The target was a MADF domain-containing protein from Neoptera.

Target sequence: MEWPNETIAGFLTLYEGEPSLWNSKNAEHKNKNDQHDAWLRIKQNLKGGTIPLQEIKKKRDSLMGTYRKLRSKVCQSIKSGSGADEIYKPDWPFYNVMAHGWRWQFDSQDIVRCAKQTESN

Starting binder sequence: NQEEELSIEEKNRRAFEIVKMMQKAAEAYEKFLRLNPDPEAQAKMEELFEALMREYRRRILSYYQ

The two are predicted to dock like this:
């Protein structure tokens, strides 16, 4: 399931605007109707409703998995600590914006700055 | 005006242009933190960076009103 980068950017933007879907401290996070309405807004605004909602949800999971895998590689390279040139730098166009730019990284486990932590992020 | 009648495809393209700017800003921010270990300088840069990211997010979201 491959999306153009522009479609991915659109999705991530729309998802950021729906905290009921990702912020466990958001009051609407526990409300199934509010979450469903949020997904319908994303579906309608992403490609005019043409992408099935289940495909959108699968893509969200895939993007999160990609980010977490790359983040793990980055954090591991920092902990190995051989020097600045040995820090892993992902080529993925969305890595840094997901690490720093947006807040839909689930709750308390904000690991955007794994370099400041010596414990698991 | 052309901005008022953006197709969904154009909205997504403009969003990606902003994402690329956010990506570059985040990369520069990480470099600043690595090169400047002073906690006070880092805290000030973090405030500026977060303000910039909030403005980018606001602009991106406005395309999808």
């Amino acid at each position: 399931m491959e999306w153009p980068n522009e479609t991915i950017a659109g999705f991530l933007t729309l998802y950021e605007g729906e905290p009921s879907l990702w912020n466990s401290k958001n009051a609407e996070h526990k409300n199934k109707n509010d979450q469903h309405d949020a997904w319908l807004r994303i579906k309608q605004n992403l490609k005019g409703g043409t992408i099935p909602l289940q495909e959108i949800k699968k893509k969200r999971d895939s993007l999160m998995g990609t980010y977490r895998k790359l983040r793990s590689k980055v954090c591991q390279s920092i902990k190995s600590g051989s020097g600045a040139d040995e820090i892993y730098k992902p080529d993925w166009p969305f890595y840094n914006v997901m690490a720093h730019g947006w807040r839909w990284q689930f709750d308390s486990q904000d690991i955007v700055r794994c370099a400041k932590q010596t414990e698991s992020n | 005006n052309q901005e008022e009648e953006l197709s969904i495809e154009e909205k997504n393209r403009r969003a990606f242009e902003i994402v690329k700017m956010m990506q570059k800003a985040a990369e520069a921010y990480e470099k600043f933190l690595r090169l400047n270990p002073d906690p006070e300088a880092q805290a000030k840069m973090e405030e500026l960076f977060e303000a910039l990211m909030r403005e980018y997010r606001r602009r991106i979201l406005s395309y999808y009103q």

All structures and binding outcomes here were predicted by computer, and none was measured.

Round 1 made the edit p.Ala26Gly in the binder's first helix, where alanine lay against the target's Asn96 and His100. The result was a predicted gain, and the variant became the working design. Glycine only grazed Asn96, but binder Gln23 now reached target Pro93, and binder Met53 shifted from target Gly101 to His100. Removing the methyl group may have let the helices settle more comfortably, although some hydrogen bonds to the target's backbone disappeared.

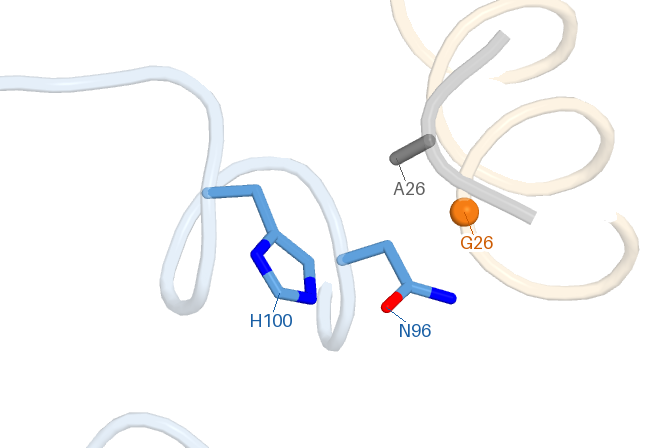
The edit p.Ala26Gly beside Asn96 and His100, with the old side chain gray, the new one orange and target residues blue. Dashes in these pictures mark polar contacts in a single prediction; the discussion ignores those that don't recur across predictions.

Round 2 tested p.Tyr64Lys near the end of the second helix, where tyrosine rested on the target's Thr13 and Leu14. This variant was predicted to bind far more weakly. Lysine merely brushed target Leu14 and Gly17. A flexible, charged chain probably could not cover this patch as a broad aromatic ring did.

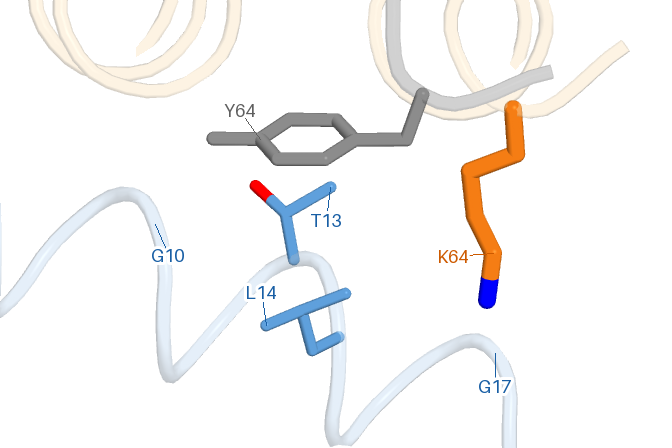
The edit p.Tyr64Lys near target Gly10, Thr13, Leu14 and Gly17.

Round 3 combined p.Glu50Leu and p.Tyr64Glu. Glu50 had no stable partner in the working design, while Tyr64 covered target Thr13 and Leu14. A predicted loss followed. Neither new residue held a contact, and binder Tyr29 and Glu30 lost their interactions with target His100. Removal of the ring was the likelier cause, given round 2, though the leucine may have contributed.

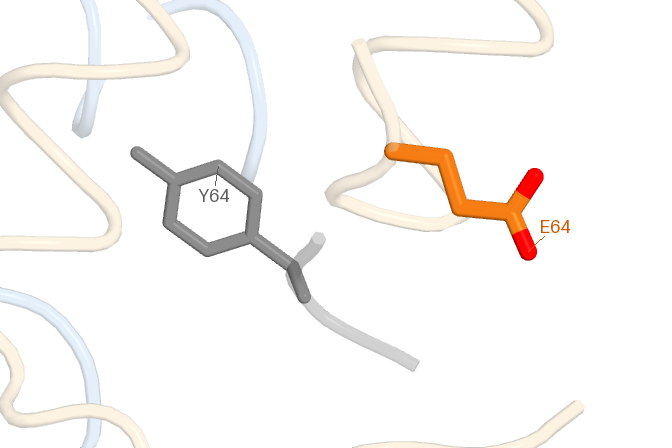
The edit p.Tyr64Glu, with the old binder laid onto the new pose and no target residue near enough to draw.

In round 4, p.Gly26Asn and p.Glu27Asp changed neighboring residues that each just grazed the target's Asn96. The pair was predicted to bind more weakly. Asn26 hydrogen-bonded to target Asn96 and His100, while Asp27 made no lasting contact. Elsewhere, binder Tyr29 came off target His100 and binder Arg34 off target Ile87. Refilling position 26 may have bought local hydrogen bonds at the expense of the wider fit.

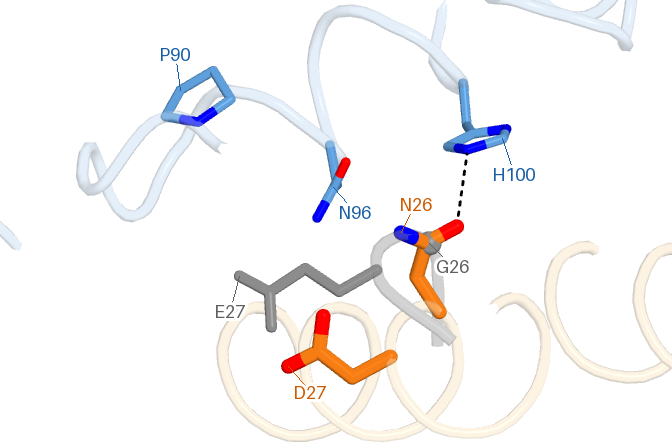
The edits p.Gly26Asn and p.Glu27Asp with target Pro90, Asn96 and His100.

Round 5 paired p.Gln23Asn with p.Phe49Leu. Gln23 lay against target Pro93 and Asn96 and hydrogen-bonded to the latter, and Phe49 leaned on target His100. Together they gave a predicted gain, and both entered the working design. Asn23 bonded to the backbone of Asn96 and Val97, and Leu49 kept the His100 contact. Binder Val19 also reached target Trp102, while binder Met53 and Arg57 regained target Gly101. The smaller side chains perhaps allowed a closer approach, but their shares could not be separated.

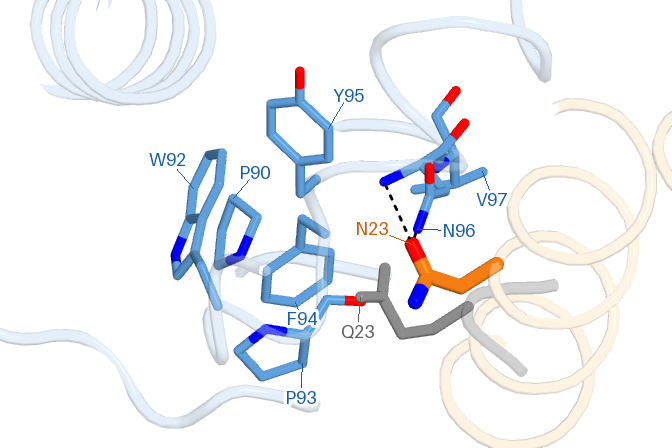
The edit p.Gln23Asn beside target Trp92, Pro93, Phe94, Asn96 and Val97.

Round 6 introduced p.Ala15Trp and p.Glu27Arg. Ala15 sat against the target's Ala9, and Glu27 skimmed its Lys89 and Asn96. The predicted loss was large. No reliable bound arrangement emerged, so the new contacts were unknown. Tryptophan may have been too bulky for a spot where alanine already met the target helix, and arginine may have been unwelcome near Lys89.

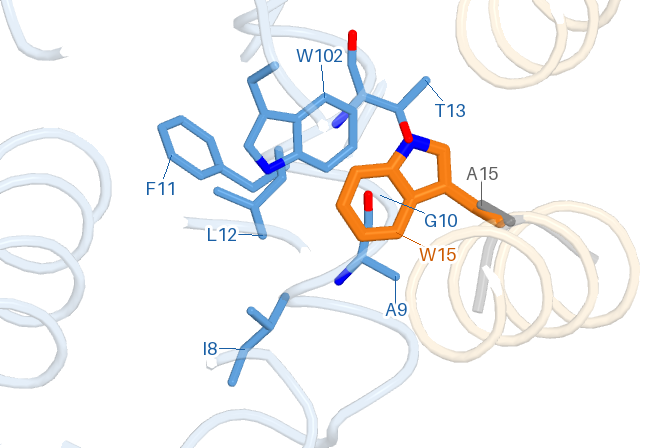
The edit p.Ala15Trp, laid onto the earlier design's pose, near target Ala9, Gly10, Thr13 and Trp102.

The edits in round 7 were p.Asn12Gln and p.Glu30Ile. Asn12 touched target Glu6 and hydrogen-bonded to the backbone of Leu46. Glu30 formed a salt bridge with target Arg71 and a hydrogen bond with His100. The variant was predicted to bind much more weakly. Gln12 kept the old contacts and added a bond to target Thr7, whereas Ile30 only brushed target Asn96 and Ile111. Binder Met22 also left target Gly101 and Trp102. Suspicion fell mainly on isoleucine, which could supply neither the charge nor the hydrogen bond of glutamate.

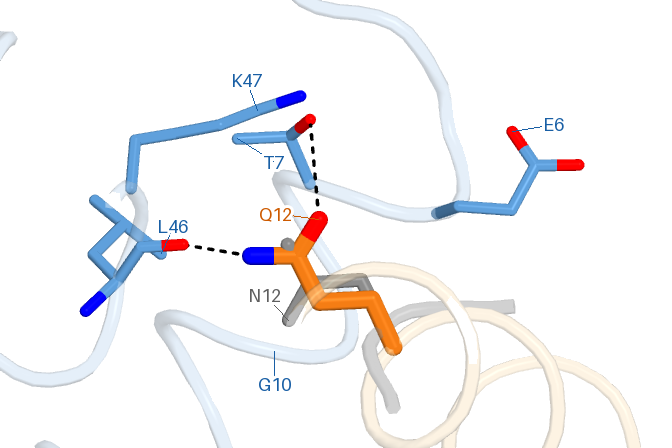
The edit p.Asn12Gln among target Glu6, Thr7, Gly10, Leu46 and Lys47.

Round 8 brought p.Ala15Ile together with p.Arg57Asp. Ala15 touched target Ala9. Arg57, in the second helix, lay along target Glu16, Trp102 and Arg103, forming a salt bridge with Glu16 and a hydrogen bond to the Gly101 backbone. This produced a predicted loss. The binder shifted, with Ile15 contacting Ala9 and Thr13, and Asp57 touching Gly101 close to the like-charged Glu16. Turning attraction into repulsion was a plausible cause, though the larger residue at 15 could also have displaced the binder.

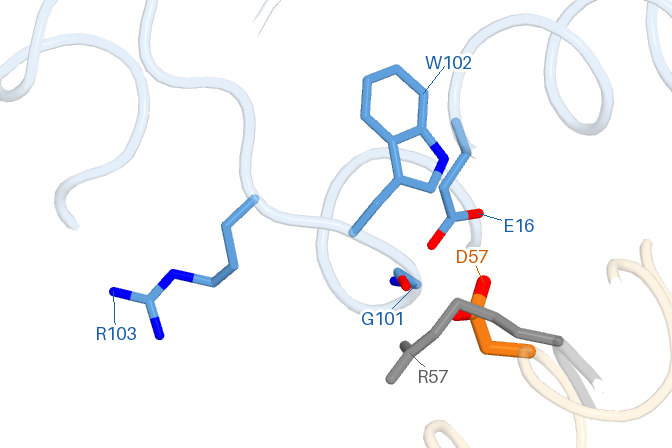
The edit p.Arg57Asp near target Glu16, Gly101, Trp102 and Arg103.

Round 9 tried p.Met22Gly with p.Glu27Arg. Met22 nestled against the target's Val97, Gly101 and Trp102, while Glu27 lay at the fringe by its Lys89 and Asn96. Binding was predicted to be far weaker. Gly22 scarcely reached Val97, Arg27 scarcely reached Asn96, and binder Asn23 lost its packing on Asn96. Deleting methionine probably left a nonpolar surface uncovered, but Arg27 had also been present in round 6 and could not be cleared.

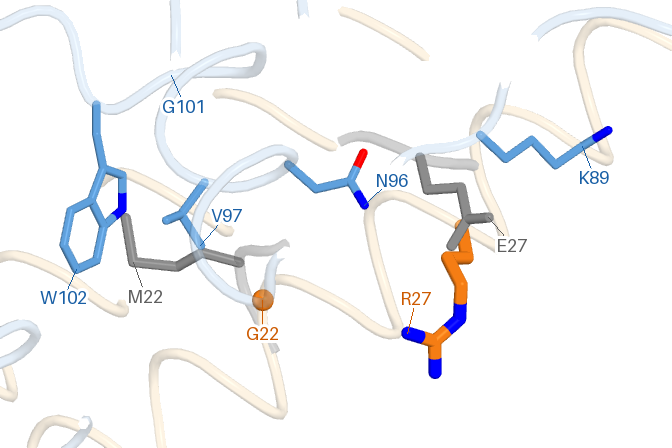
The edits p.Met22Gly and p.Glu27Arg with target Lys89, Asn96, Val97, Gly101 and Trp102.

Round 10 made p.Asn12His and p.Val19Ile in the first helix. Asn12 met target Glu6 and the Leu46 backbone, and Val19 sat among target Ala9, Phe94, Val97 and Trp102. The variant was predicted to bind more tightly and became the working design. His12 preserved those interactions and added packing against Gly10 and Leu46, while Ile19 kept all of valine's partners. Target Trp102 exchanged binder Met22 for binder Ile60. Either modest enlargement, or both, may have filled spare room.

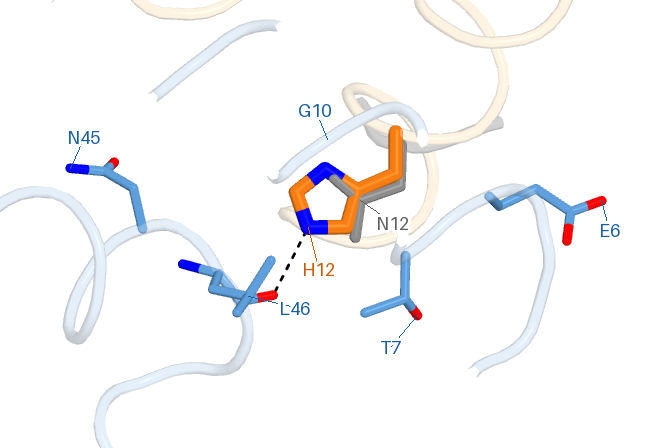
The edit p.Asn12His among target Glu6, Thr7, Gly10, Asn45 and Leu46.

Round 11 applied p.Tyr64Lys to this newer background, in which tyrosine still covered target Thr13 and Leu14. The outcome was a large predicted loss. Lysine lay against Leu14 but gave up Thr13, and binder Ile60 came away from target Trp102. The agreement with round 2 suggested that the ring helped seat this end of the helix.

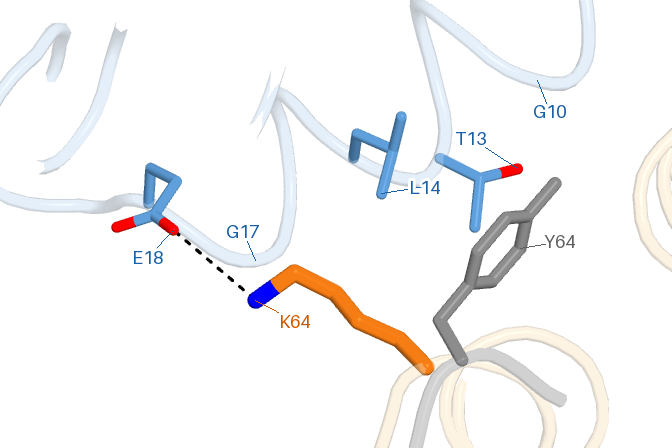
The edit p.Tyr64Lys near target Thr13, Leu14, Gly17 and Glu18.

Round 12 examined p.Leu49Ile, replacing a leucine that rested on the target's His100. Predicted binding was essentially unchanged, and the working design kept leucine. Isoleucine made no consistent contact with the target. That touch on His100 therefore seemed dispensable, at least while the side chain stayed nonpolar and similar in size.

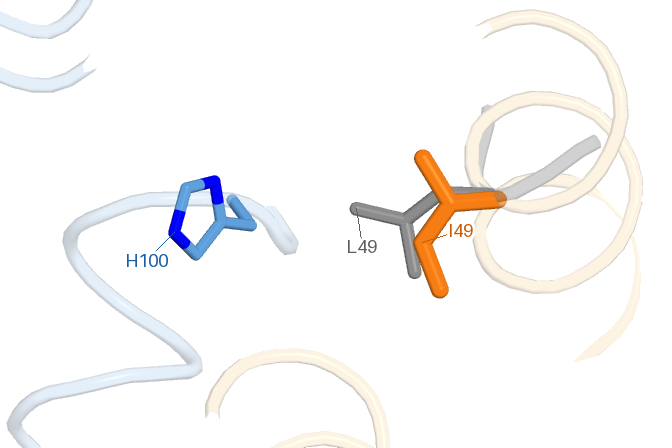
The edit p.Leu49Ile beside target His100.

In round 13, p.Met22Gln accompanied p.Leu49Asn. Met22 lay on target Val97 and Gly101, and Leu49 on target His100. A large predicted loss resulted. Gln22 hardly met Val97, Asn49 had no steady partner, and binder Ile19 lost Val97 too. Glutamine is about as long as methionine, so its polarity may have been the problem, although a polar residue at 49 could also have disturbed the binder's own packing.

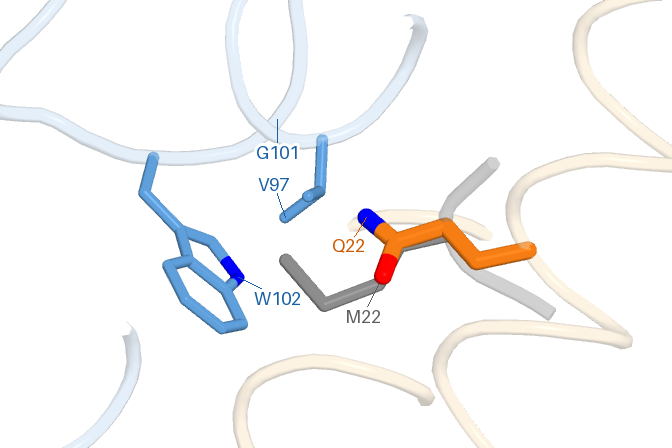
The edit p.Met22Gln near target Val97, Gly101 and Trp102.

Round 14 joined p.Ala15Phe to p.Phe16His. Ala15 lightly touched target Ala9 and Thr13, while Phe16 spread across target Asn5, Glu6, Ala9, Pro93 and Phe94. This design was predicted to bind far more weakly. As in round 6, a large ring at 15 came with no trustworthy placement of the binder. Crowding was a reasonable guess, but the smaller, more polar histidine might also have undone the packing at 16.

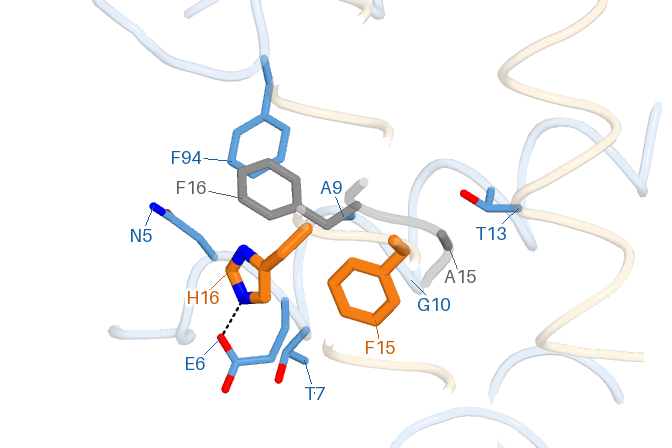
The edits p.Ala15Phe and p.Phe16His with target Asn5, Glu6, Ala9, Thr13 and Phe94.

Round 15 tested p.Gln42Arg and p.Arg57Lys. Gln42 had no regular contact with the target, whereas Arg57 engaged its Glu16, Gly101, Trp102 and Arg103. The pair brought a predicted loss. Arg42 found no partner either. Lys57 retained the salt bridge to Glu16 but lost the Gly101 hydrogen bond and the packing on Trp102 and Arg103. Positive charge alone was apparently not enough, perhaps because arginine's flat guanidinium group can pack and donate hydrogen bonds in several directions.

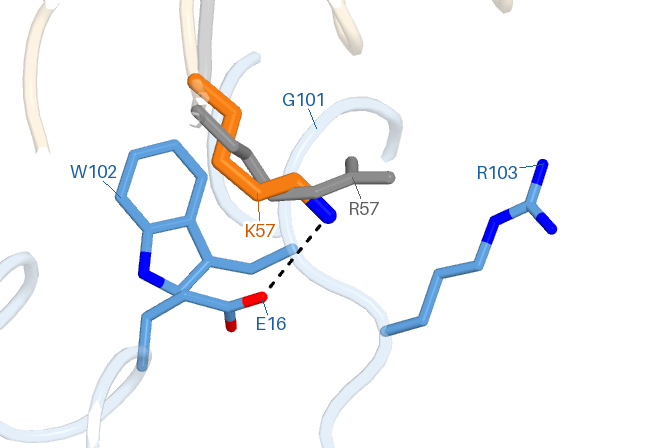
The edit p.Arg57Lys near target Glu16, Gly101, Trp102 and Arg103.

Round 16 combined p.Ile8Glu and p.Glu30Gln. Ile8 touched target Asn45, and Glu30 engaged target Arg71 and His100. Weaker binding was predicted. Glu8 kept Asn45 and added contact with target Lys47 and a hydrogen bond to the Gly48 backbone. Gln30 still bonded to His100 but lost its packing there and the Arg71 salt bridge. Together with round 7, this pointed toward the charge at 30, although neither round isolated it.

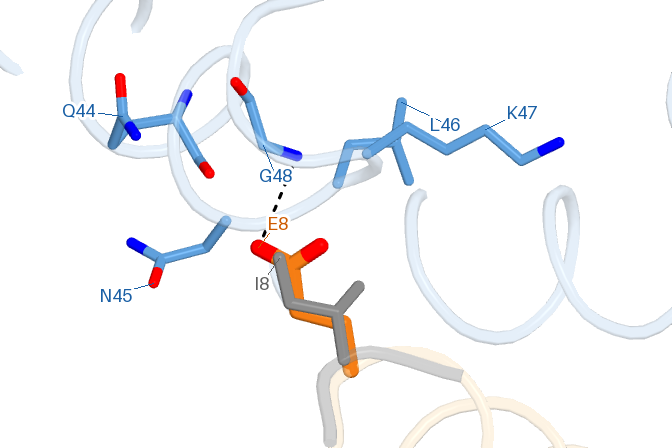
The edit p.Ile8Glu beside target Gln44, Asn45, Leu46, Lys47 and Gly48.

The best design overall came from round 10 and carried p.Asn12His, p.Val19Ile, p.Gln23Asn, p.Ala26Gly and p.Phe49Leu. It had a confidently modelled interface and was predicted to bind much more tightly than the starting binder.

Final binder sequence: NQEEELSIEEKHRRAFEIIKMMNKAGEAYEKFLRLNPDPEAQAKMEELLEALMREYRRRILSYYQ

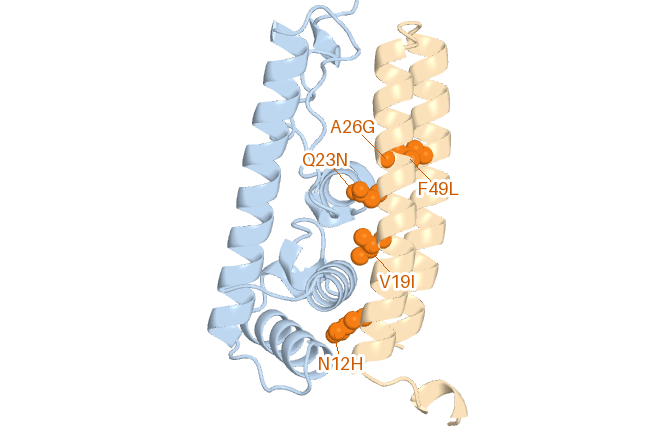
The whole final complex, with the target pale blue, the binder pale orange and side chains that differ from the start as orange spheres.

Against this target, the predictions favored nonpolar binder residues at 16, 19 and 22, covering the target's Ala9, Phe94, Val97 and Trp102, and tyrosine at 64 over its Thr13 and Leu14. Around these, they favored histidine at 12 against target Leu46, asparagine at 23 bonding to the backbone near target Asn96, glutamate at 30 facing target Arg71 and His100, and arginine at 57 between target Glu16 and Gly101. Small residues suited binder positions 15 and 26, and either leucine or isoleucine served at 49.

The predictions most clearly disfavored replacing the ring at 64 with a charged side chain. On the less certain evidence of paired edits, they also argued against bulk at 15, glycine or a polar residue at 22, loss of the charge at 30, and even a conservative substitution at 57.